# Shaping a nanobody against an 8-oxo-dGTP diphosphatase

The surface this nanobody covers combines a glutamate-rich helix, a largely acidic pocket and a hydrophobic patch, with loops along the edges. It belongs to an 8-oxo-dGTP diphosphatase from Verrucomicrobiales.

Target sequence: MINVVCAVIQDDDGRVMACQRSEHQSHAGKWEFPGGKVETGEDPRDALRREIREELGCEIEVGDRLPEVKHDYGDVAICLIPFVCRLGEGAEPVPHEHAAVRWLEEGDFPSLDWAEADIPIWRHWIGGQ

Starting nanobody: QVQLVESGGGLVQAGGSLRLSCAASGFTLSDYVTRWYRQAPGKEREWVAAIIRIRGRTYYADSVKGRFTISRDNAKNTVYLQMNSLKPEDTAVYYCNVKVKKNRWEEYDYWGQGTQVTVSA

Modelled complex:
Amino acid sequence: MINVVCAVIQDDDGRVMACQRSEHQSHAGKWEFPGGKVETGEDPRDALRREIREELGCEIEVGDRLPEVKHDYGDVAICLIPFVCRLGEGAEPVPHEHAAVRWLEEGDFPSLDWAEADIPIWRHWIGGQ
Amino acid sequence: QVQLVESGGGLVQAGGSLRLSCAASGFTLSDYVTRWYRQAPGKEREWVAAIIRIRGRTYYADSVKGRFTISRDNAKNTVYLQMNSLKPEDTAVYYCNVKVKKNRWEEYDYWGQGTQVTVSA
Repeated sequence: MINVVCAVIQDDDGRVMACQRSEHQSHAGKWEFPGGKVETGEDPRDALRREIREELGCEIEVGDRLPEVKHDYGDVAICLIPFVCRLGEGAEPVPHEHAAVRWLEEGDFPSLDWAEADIPIWRHWIGGQ
Repeated sequence: QVQLVESGGGLVQAGGSLRLSCAASGFTLSDYVTRWYRQAPGKEREWVAAIIRIRGRTYYADSVKGRFTISRDNAKNTVYLQMNSLKPEDTAVYYCNVKVKKNRWEEYDYWGQGTQVTVSA
């Protein structure tokens, strides 16, 4: 089981950032919450800050943990651990790894082609949590 | 074939400066996050600095902030680590690293062979 952290980044208007996988990534074109693998001995929140710096070039404030999602891809199983986040002061996110970034309103979530592991996360989010 | 080659290490007195180079072949460094790590004898490898892909934003470990500067020369496909105000605690083998991510959990690390930095008291 691989621990993966991801960021549900909310702006001041309540929109949430989603990132599209690039042609160089597995399941290219799918949408996901940005994040990455927790390294051995690394605190999950520090891992998330590190991954967002690398993927988006910005700082985040990491808040509450959301319910984790376990997903089995057959040859690997992951535990996807989401955190509510806000952009840090003066952050200007730029997709370094992803093909696109989009800020979503509540009605937008079902319209995107999400990675399977991320679907329970946004459903929980819009379901009033 | 991907290769990373570090150079510029050596022996220097405390308070001195060195500039490390990491030259890449087989891929374009500006397409990836490039990092410097270091490992002192008997200690774990520790992260030192990173320069990210677009716009070249830089990040540093607290222990080196204000003393070390990472930079990238895209024309030479080379990343540098300028190390100023060196301390004996900076003595280590310094490694250049590039991480290629396929997804949020599948990643490949490329490492150079390392270059020795020794700071005498």

Residues are numbered sequentially along each chain, without an antibody numbering scheme. Every structure and every change in binding described here comes from computation, not experiment.

## CDR2 and the far end of CDR3

What does Y59W/E106L do, enlarging a CDR2 ring and removing a CDR3 charge? Predicted affinity increases, and both mutations are kept. Binder Tyr59 rested on target Arg53 and hydrogen-bonded to the Gly57 backbone. Tryptophan gives up that bond but spreads across target Arg53, Gly57, Cys58 and Glu59. Binder position 106 loses only a faint contact with target Ser26, and binder Glu107 loses its salt bridge to target Lys37. Broader packing may explain the gain, though neither mutation is tested alone.

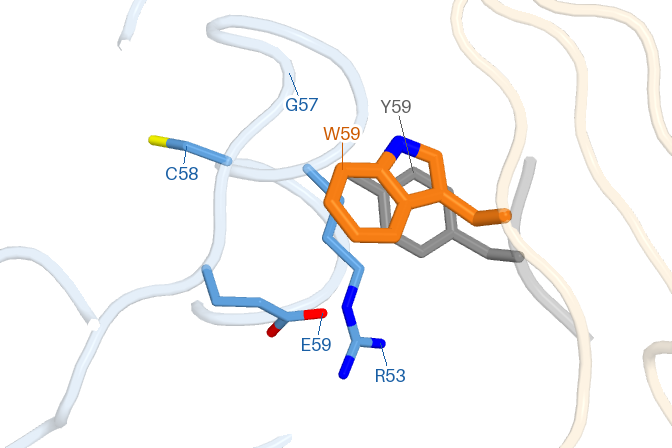
Y59W beside target Arg53, Gly57, Cys58 and Glu59, with the old side chain gray, the new one orange and target residues blue. Throughout, dashed lines are the polar contacts of just the one model drawn; the text goes by what most predictions agree on, which may be fewer bonds.

How about shrinking two tryptophans, with W59T/W105F? Predicted affinity decreases, so the previous design stays. The nanobody shifts, and its Thr59 now lies against target Val94 and His96, hydrogen-bonding to the histidine. Binder Phe105 covers the same hydrophobic patch as tryptophan did: target Ile2, Tyr73, Val76 and Ile78. Binder Arg35 trades its salt bridge with target Glu54 for one with Glu97. With contacts both gained and lost, no single cause stands out.

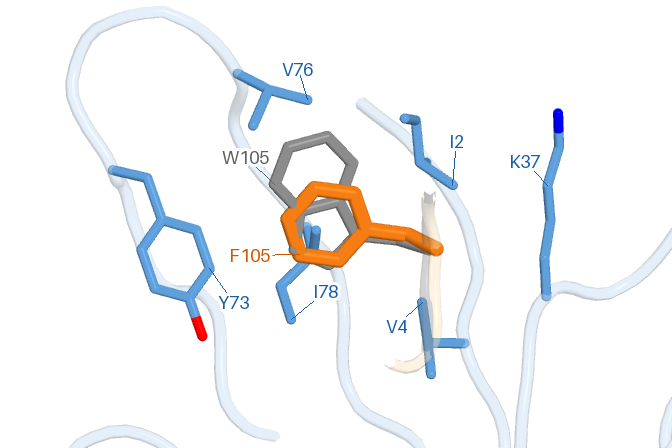
W105F among target Ile2, Tyr73, Val76 and Ile78.

What follows from R53E/E107V, which changes charges in CDR2 and CDR3? There is a large decrease in predicted affinity, with no reliable binding position, and the pair is dropped. Binder Arg53 had bonded to the target's His96 backbone and paired with Glu97, which a glutamate would probably repel. Valine also replaces binder Glu107, which touched target Lys37, so the blame cannot be divided.

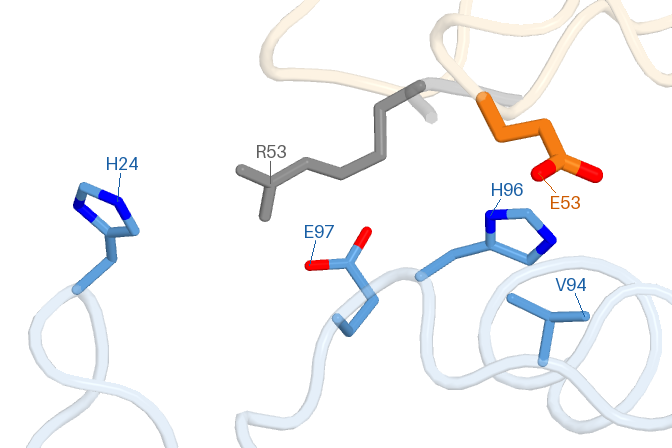
R53E near target His96 and Glu97, laid onto the earlier design's pose.

And if the two smaller side chains return with a third mutation, as W59T/W105F/Y108T? Predicted affinity increases, making this the best design so far. The nanobody shifts again, with its Thr59 on target Val94 and His96 and its Phe105 on the hydrophobic patch. Binder Val33 moves from target Glu54 to His96 and Glu97. Only Y108T separates this variant from W59T/W105F, yet neither residue at binder position 108 touches the target steadily. The contacts leave its benefit unexplained.

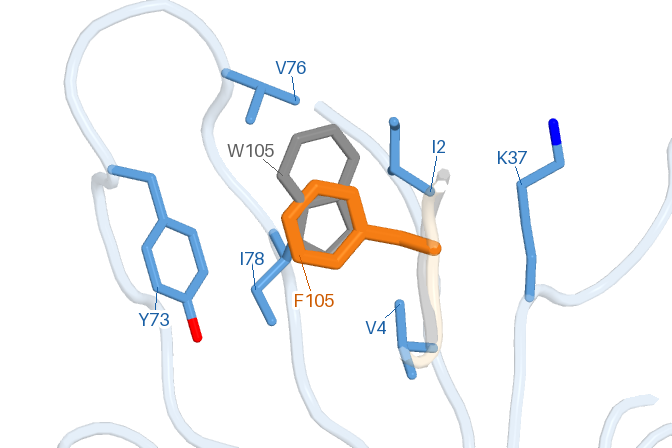
W105F within the triple variant, beside target Ile2, Tyr73, Val76 and Ile78.

## Around the target's acidic helix and His96

What happens when R35Y/A50Q/R53S replaces two arginines and an alanine in CDR1 and CDR2? Predicted affinity decreases sharply, no dependable pose emerges, and the set is discarded. Binder Arg35 had paired with target Glu55 and Glu97, and binder Arg53 with Glu97. Losing both charges may be costly, or glutamine may crowd target His96, which binder Ala50 only grazed.

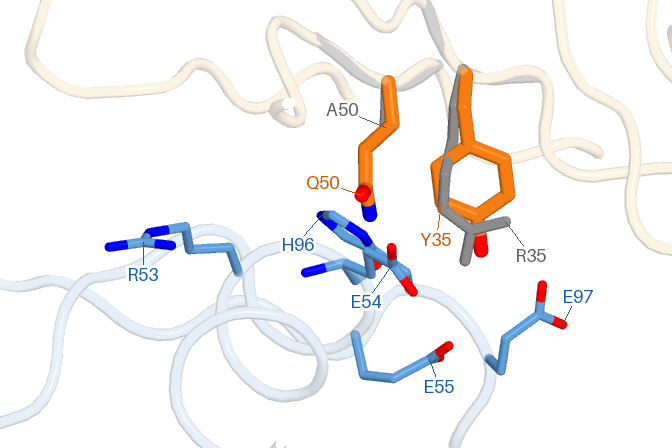
R35Y and A50Q near target Glu54, Glu55, His96 and Glu97, laid onto the earlier design's pose.

What does T59G alone do to CDR2? It brings a large decrease in predicted affinity and leaves the pose uncertain, so threonine stays. Glycine can supply neither the packing on target Val94 and His96 nor a side-chain hydrogen bond to His96. The shifted pose seems to depend on that support.

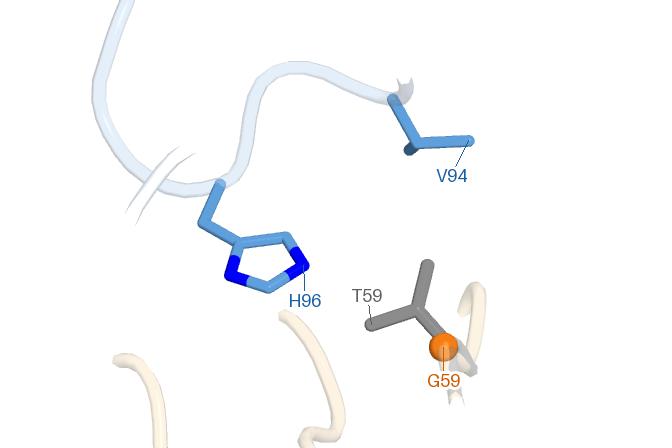
T59G beside target Val94 and His96, laid onto the earlier design's pose.

How does a hydrophobic residue fare in CDR3, with K101I? Predicted affinity decreases steeply, the nanobody cannot be placed confidently, and lysine is retained. Binder Lys101 bridged target Glu51 and Glu55 and hydrogen-bonded to the Gly35 backbone. Isoleucine is shorter and uncharged, so it presumably leaves those oxygens without a partner.

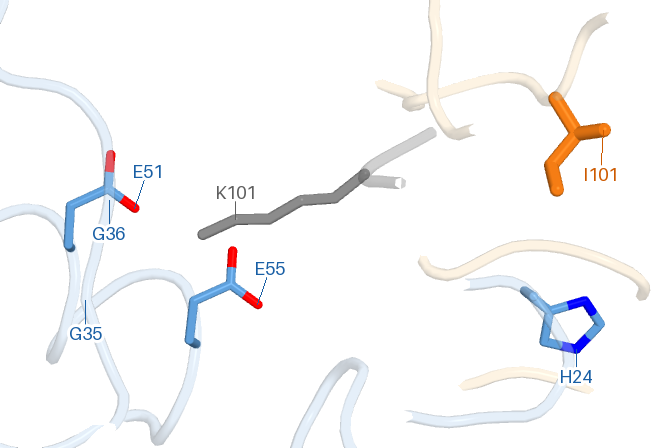
K101I near target Gly35, Glu51 and Glu55, laid onto the earlier design's pose.

## CDR2 and the pocket beneath CDR3

What comes of I52V/R104Y, trimming CDR2 and adding a ring to CDR3? Predicted affinity is essentially unchanged, and the pair is not adopted. Binder Val52 touches target His96 as isoleucine did. Binder Tyr104 occupies the pocket, keeping the bonds to the backbones of target Phe33 and Lys37. It replaces arginine's salt bridges to target Glu32 and Asp118 with packing and a hydrogen bond to Asp118. Nearby, binder Lys101 loses hold of target Glu55.

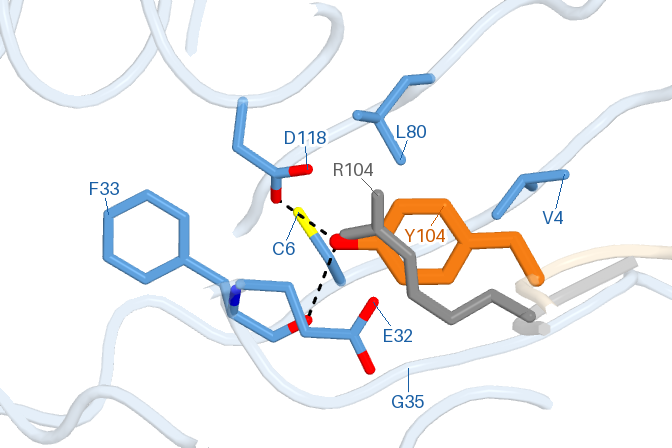
R104Y among target Val4, Glu32, Phe33, Gly35, Leu80 and Asp118.

Then what does I52V do by itself? Predicted affinity increases, and valine is carried forward. It still sits against target His96, so the contacts offer no explanation, though one carbon fewer may ease the fit. The comparison suggests that R104Y cancelled this gain in the previous variant.

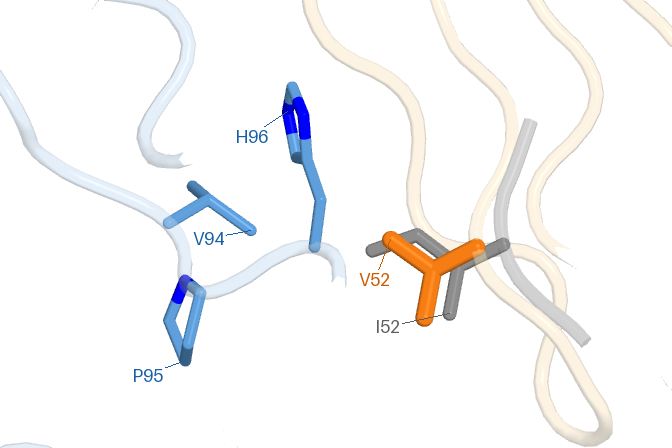
I52V beside target Val94, Pro95 and His96.

What if K99Y/R104G takes two positive charges out of CDR3? A large decrease in predicted affinity follows, without a trustworthy pose, and neither is kept. Binder Lys99 only brushed target Glu54, Glu55 and Glu97, whereas binder Arg104 filled the pocket. Emptying that pocket is the likelier cause, although tyrosine's bulk could contribute.

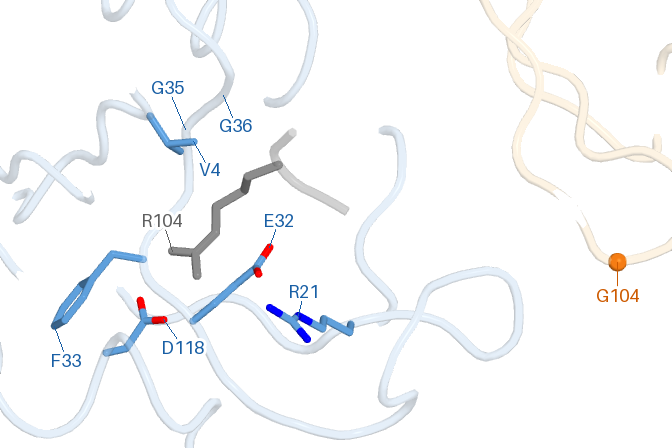
R104G near target Glu32, Phe33, Gly35 and Asp118, laid onto the earlier design's pose.

## Across the binding loops

Where does V52I/T59Y/F105Y lead, restoring two starting residues and adding a hydroxyl in CDR3? Predicted affinity decreases greatly, and the variant is set aside. The nanobody slips toward its original contacts: its residues 52 and 59 leave target His96 for Glu54 and Arg53, respectively. Binder Tyr105 keeps most of the hydrophobic patch but loses target Ile2. Either change could matter.

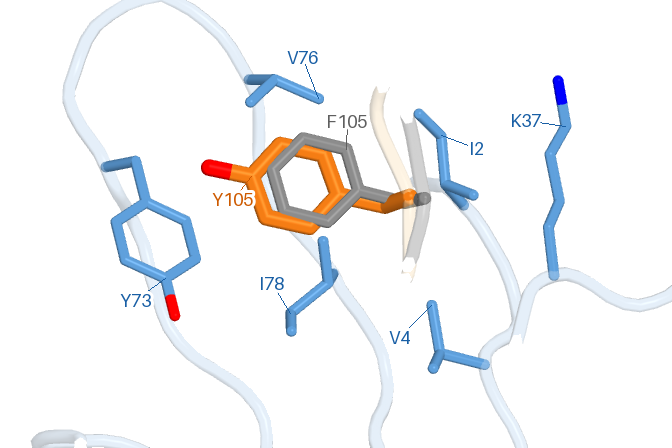
F105Y beside target Ile2, Tyr73, Val76 and Ile78.

How do shorter polar residues serve in CDR3, with K101S/R104H? The decrease in predicted affinity is large, no convincing pose is found, and both are rejected. Serine cannot replace binder Lys101's salt bridges to target Glu51 and Glu55. Histidine, usually neutral, probably substitutes poorly for arginine between target Glu32 and Asp118.

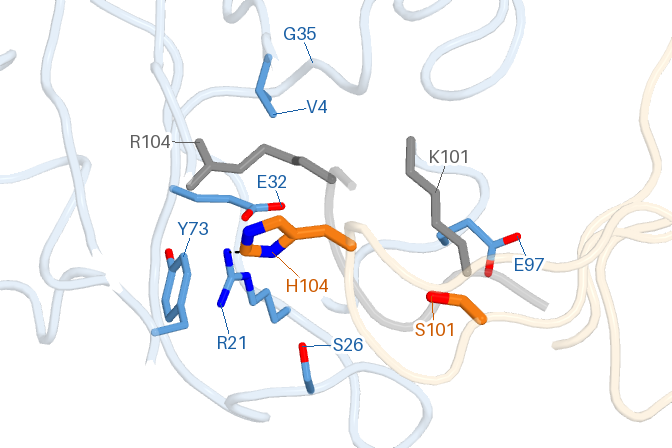
R104H and K101S near target Glu32 and Gly35, laid onto the earlier design's pose.

What about three neighboring CDR3 mutations, K101R/K102S/N103Q? Predicted affinity decreases, so the best design so far stands. Binder Arg101 preserves lysine's contacts, and Ser102 keeps its backbone bonds to target Ser26. Binder Gln103 even adds hydrogen bonds to target Arg21, Ser26 and His27. But binder Phe105 lifts off target Ile2, perhaps reflecting a less favorable loop position. More hydrogen bonds do not guarantee a gain.

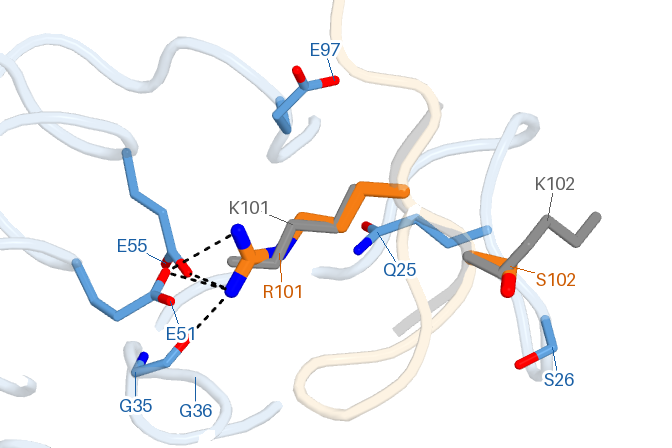
K101R and K102S near target Ser26, Gly35, Glu51 and Glu55.

What is the effect of R35Y/R57Q, replacing an arginine each in CDR1 and CDR2? Predicted affinity increases, and both are adopted. Binder Tyr35 gives up salt bridges to target Glu55 and Glu97, but keeps the bond to the Glu54 backbone and now packs against that residue, as does binder Lys99. Binder Gln57 touches target Val94 as arginine did. Closer packing may compensate for the lost charges, though the two mutations cannot be separated. Tyrosine's fit here casts suspicion on A50Q or R53S in the earlier triple variant.

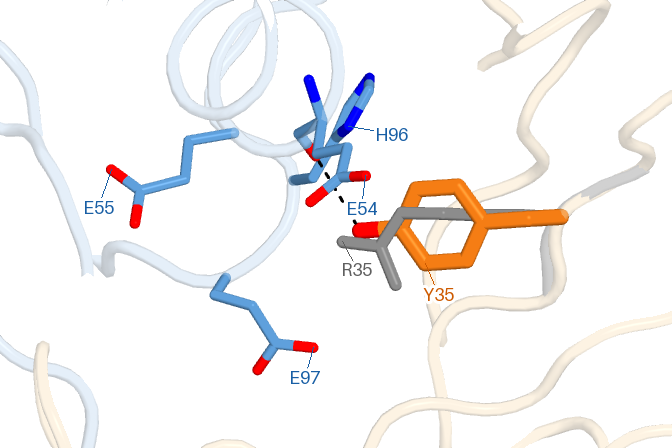
R35Y beside target Glu54, Glu55, His96 and Glu97.

What do two hydrophobic replacements, T59I/K101F, bring to CDR2 and CDR3? Predicted affinity decreases sharply, the pose becomes uncertain, and neither is retained. Isoleucine lacks the hydroxyl that binder Thr59 offered target His96, and phenylalanine cannot pair with target Glu51 and Glu55. The latter loss echoes K101I and may be enough by itself.

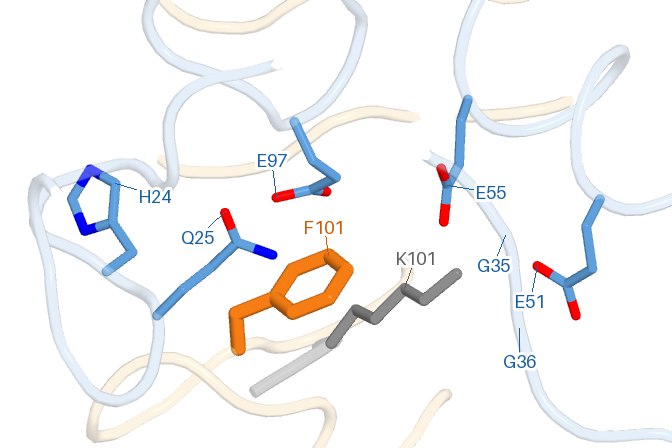
K101F near target Gly35, Glu51 and Glu55, laid onto the earlier design's pose.

## What this surface asks of a binder

The best design overall carries R35Y/I52V/R57Q/Y59T/W105F/E106L/Y108T. It has a confidently modelled interface and a large increase in predicted affinity over the start.

Final nanobody: QVQLVESGGGLVQAGGSLRLSCAASGFTLSDYVTYWYRQAPGKEREWVAAIVRIRGQTTYADSVKGRFTISRDNAKNTVYLQMNSLKPEDTAVYYCNVKVKKNRFLETDYWGQGTQVTVSA

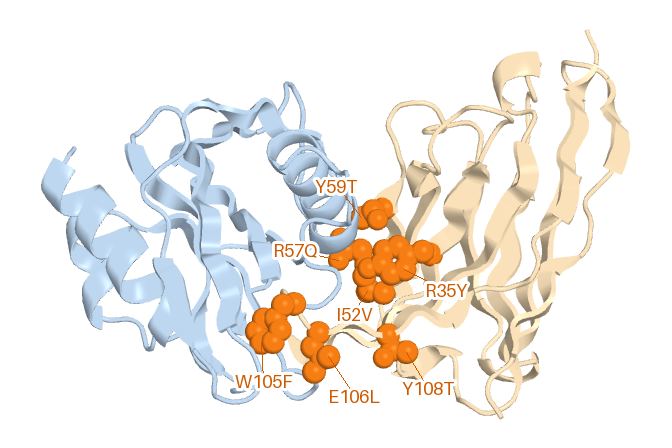
The final complex, with the target pale blue, the binder pale orange and side chains that differ from the start as orange spheres.

The predictions favor long, positive side chains in CDR3: Lys101 for target Glu51 and Glu55, and Arg104 for target Glu32 and Asp118. Tyrosine can fill the latter pocket, apparently at a cost. Binder Phe105 supplies a nonpolar ring for the hydrophobic patch.

Around target His96, they favor compact binder residues, namely Val52 and the hydrogen-bonding Thr59, with Arg53 reaching to target Glu97. Binder Tyr35 suits the edge of target Glu54, and Thr108 helps without a steady contact.

The changes to avoid are a hydrophobic residue at binder position 101, glycine at 59 and, on evidence from combined mutations, a small residue at 104 or an acidic one at 53.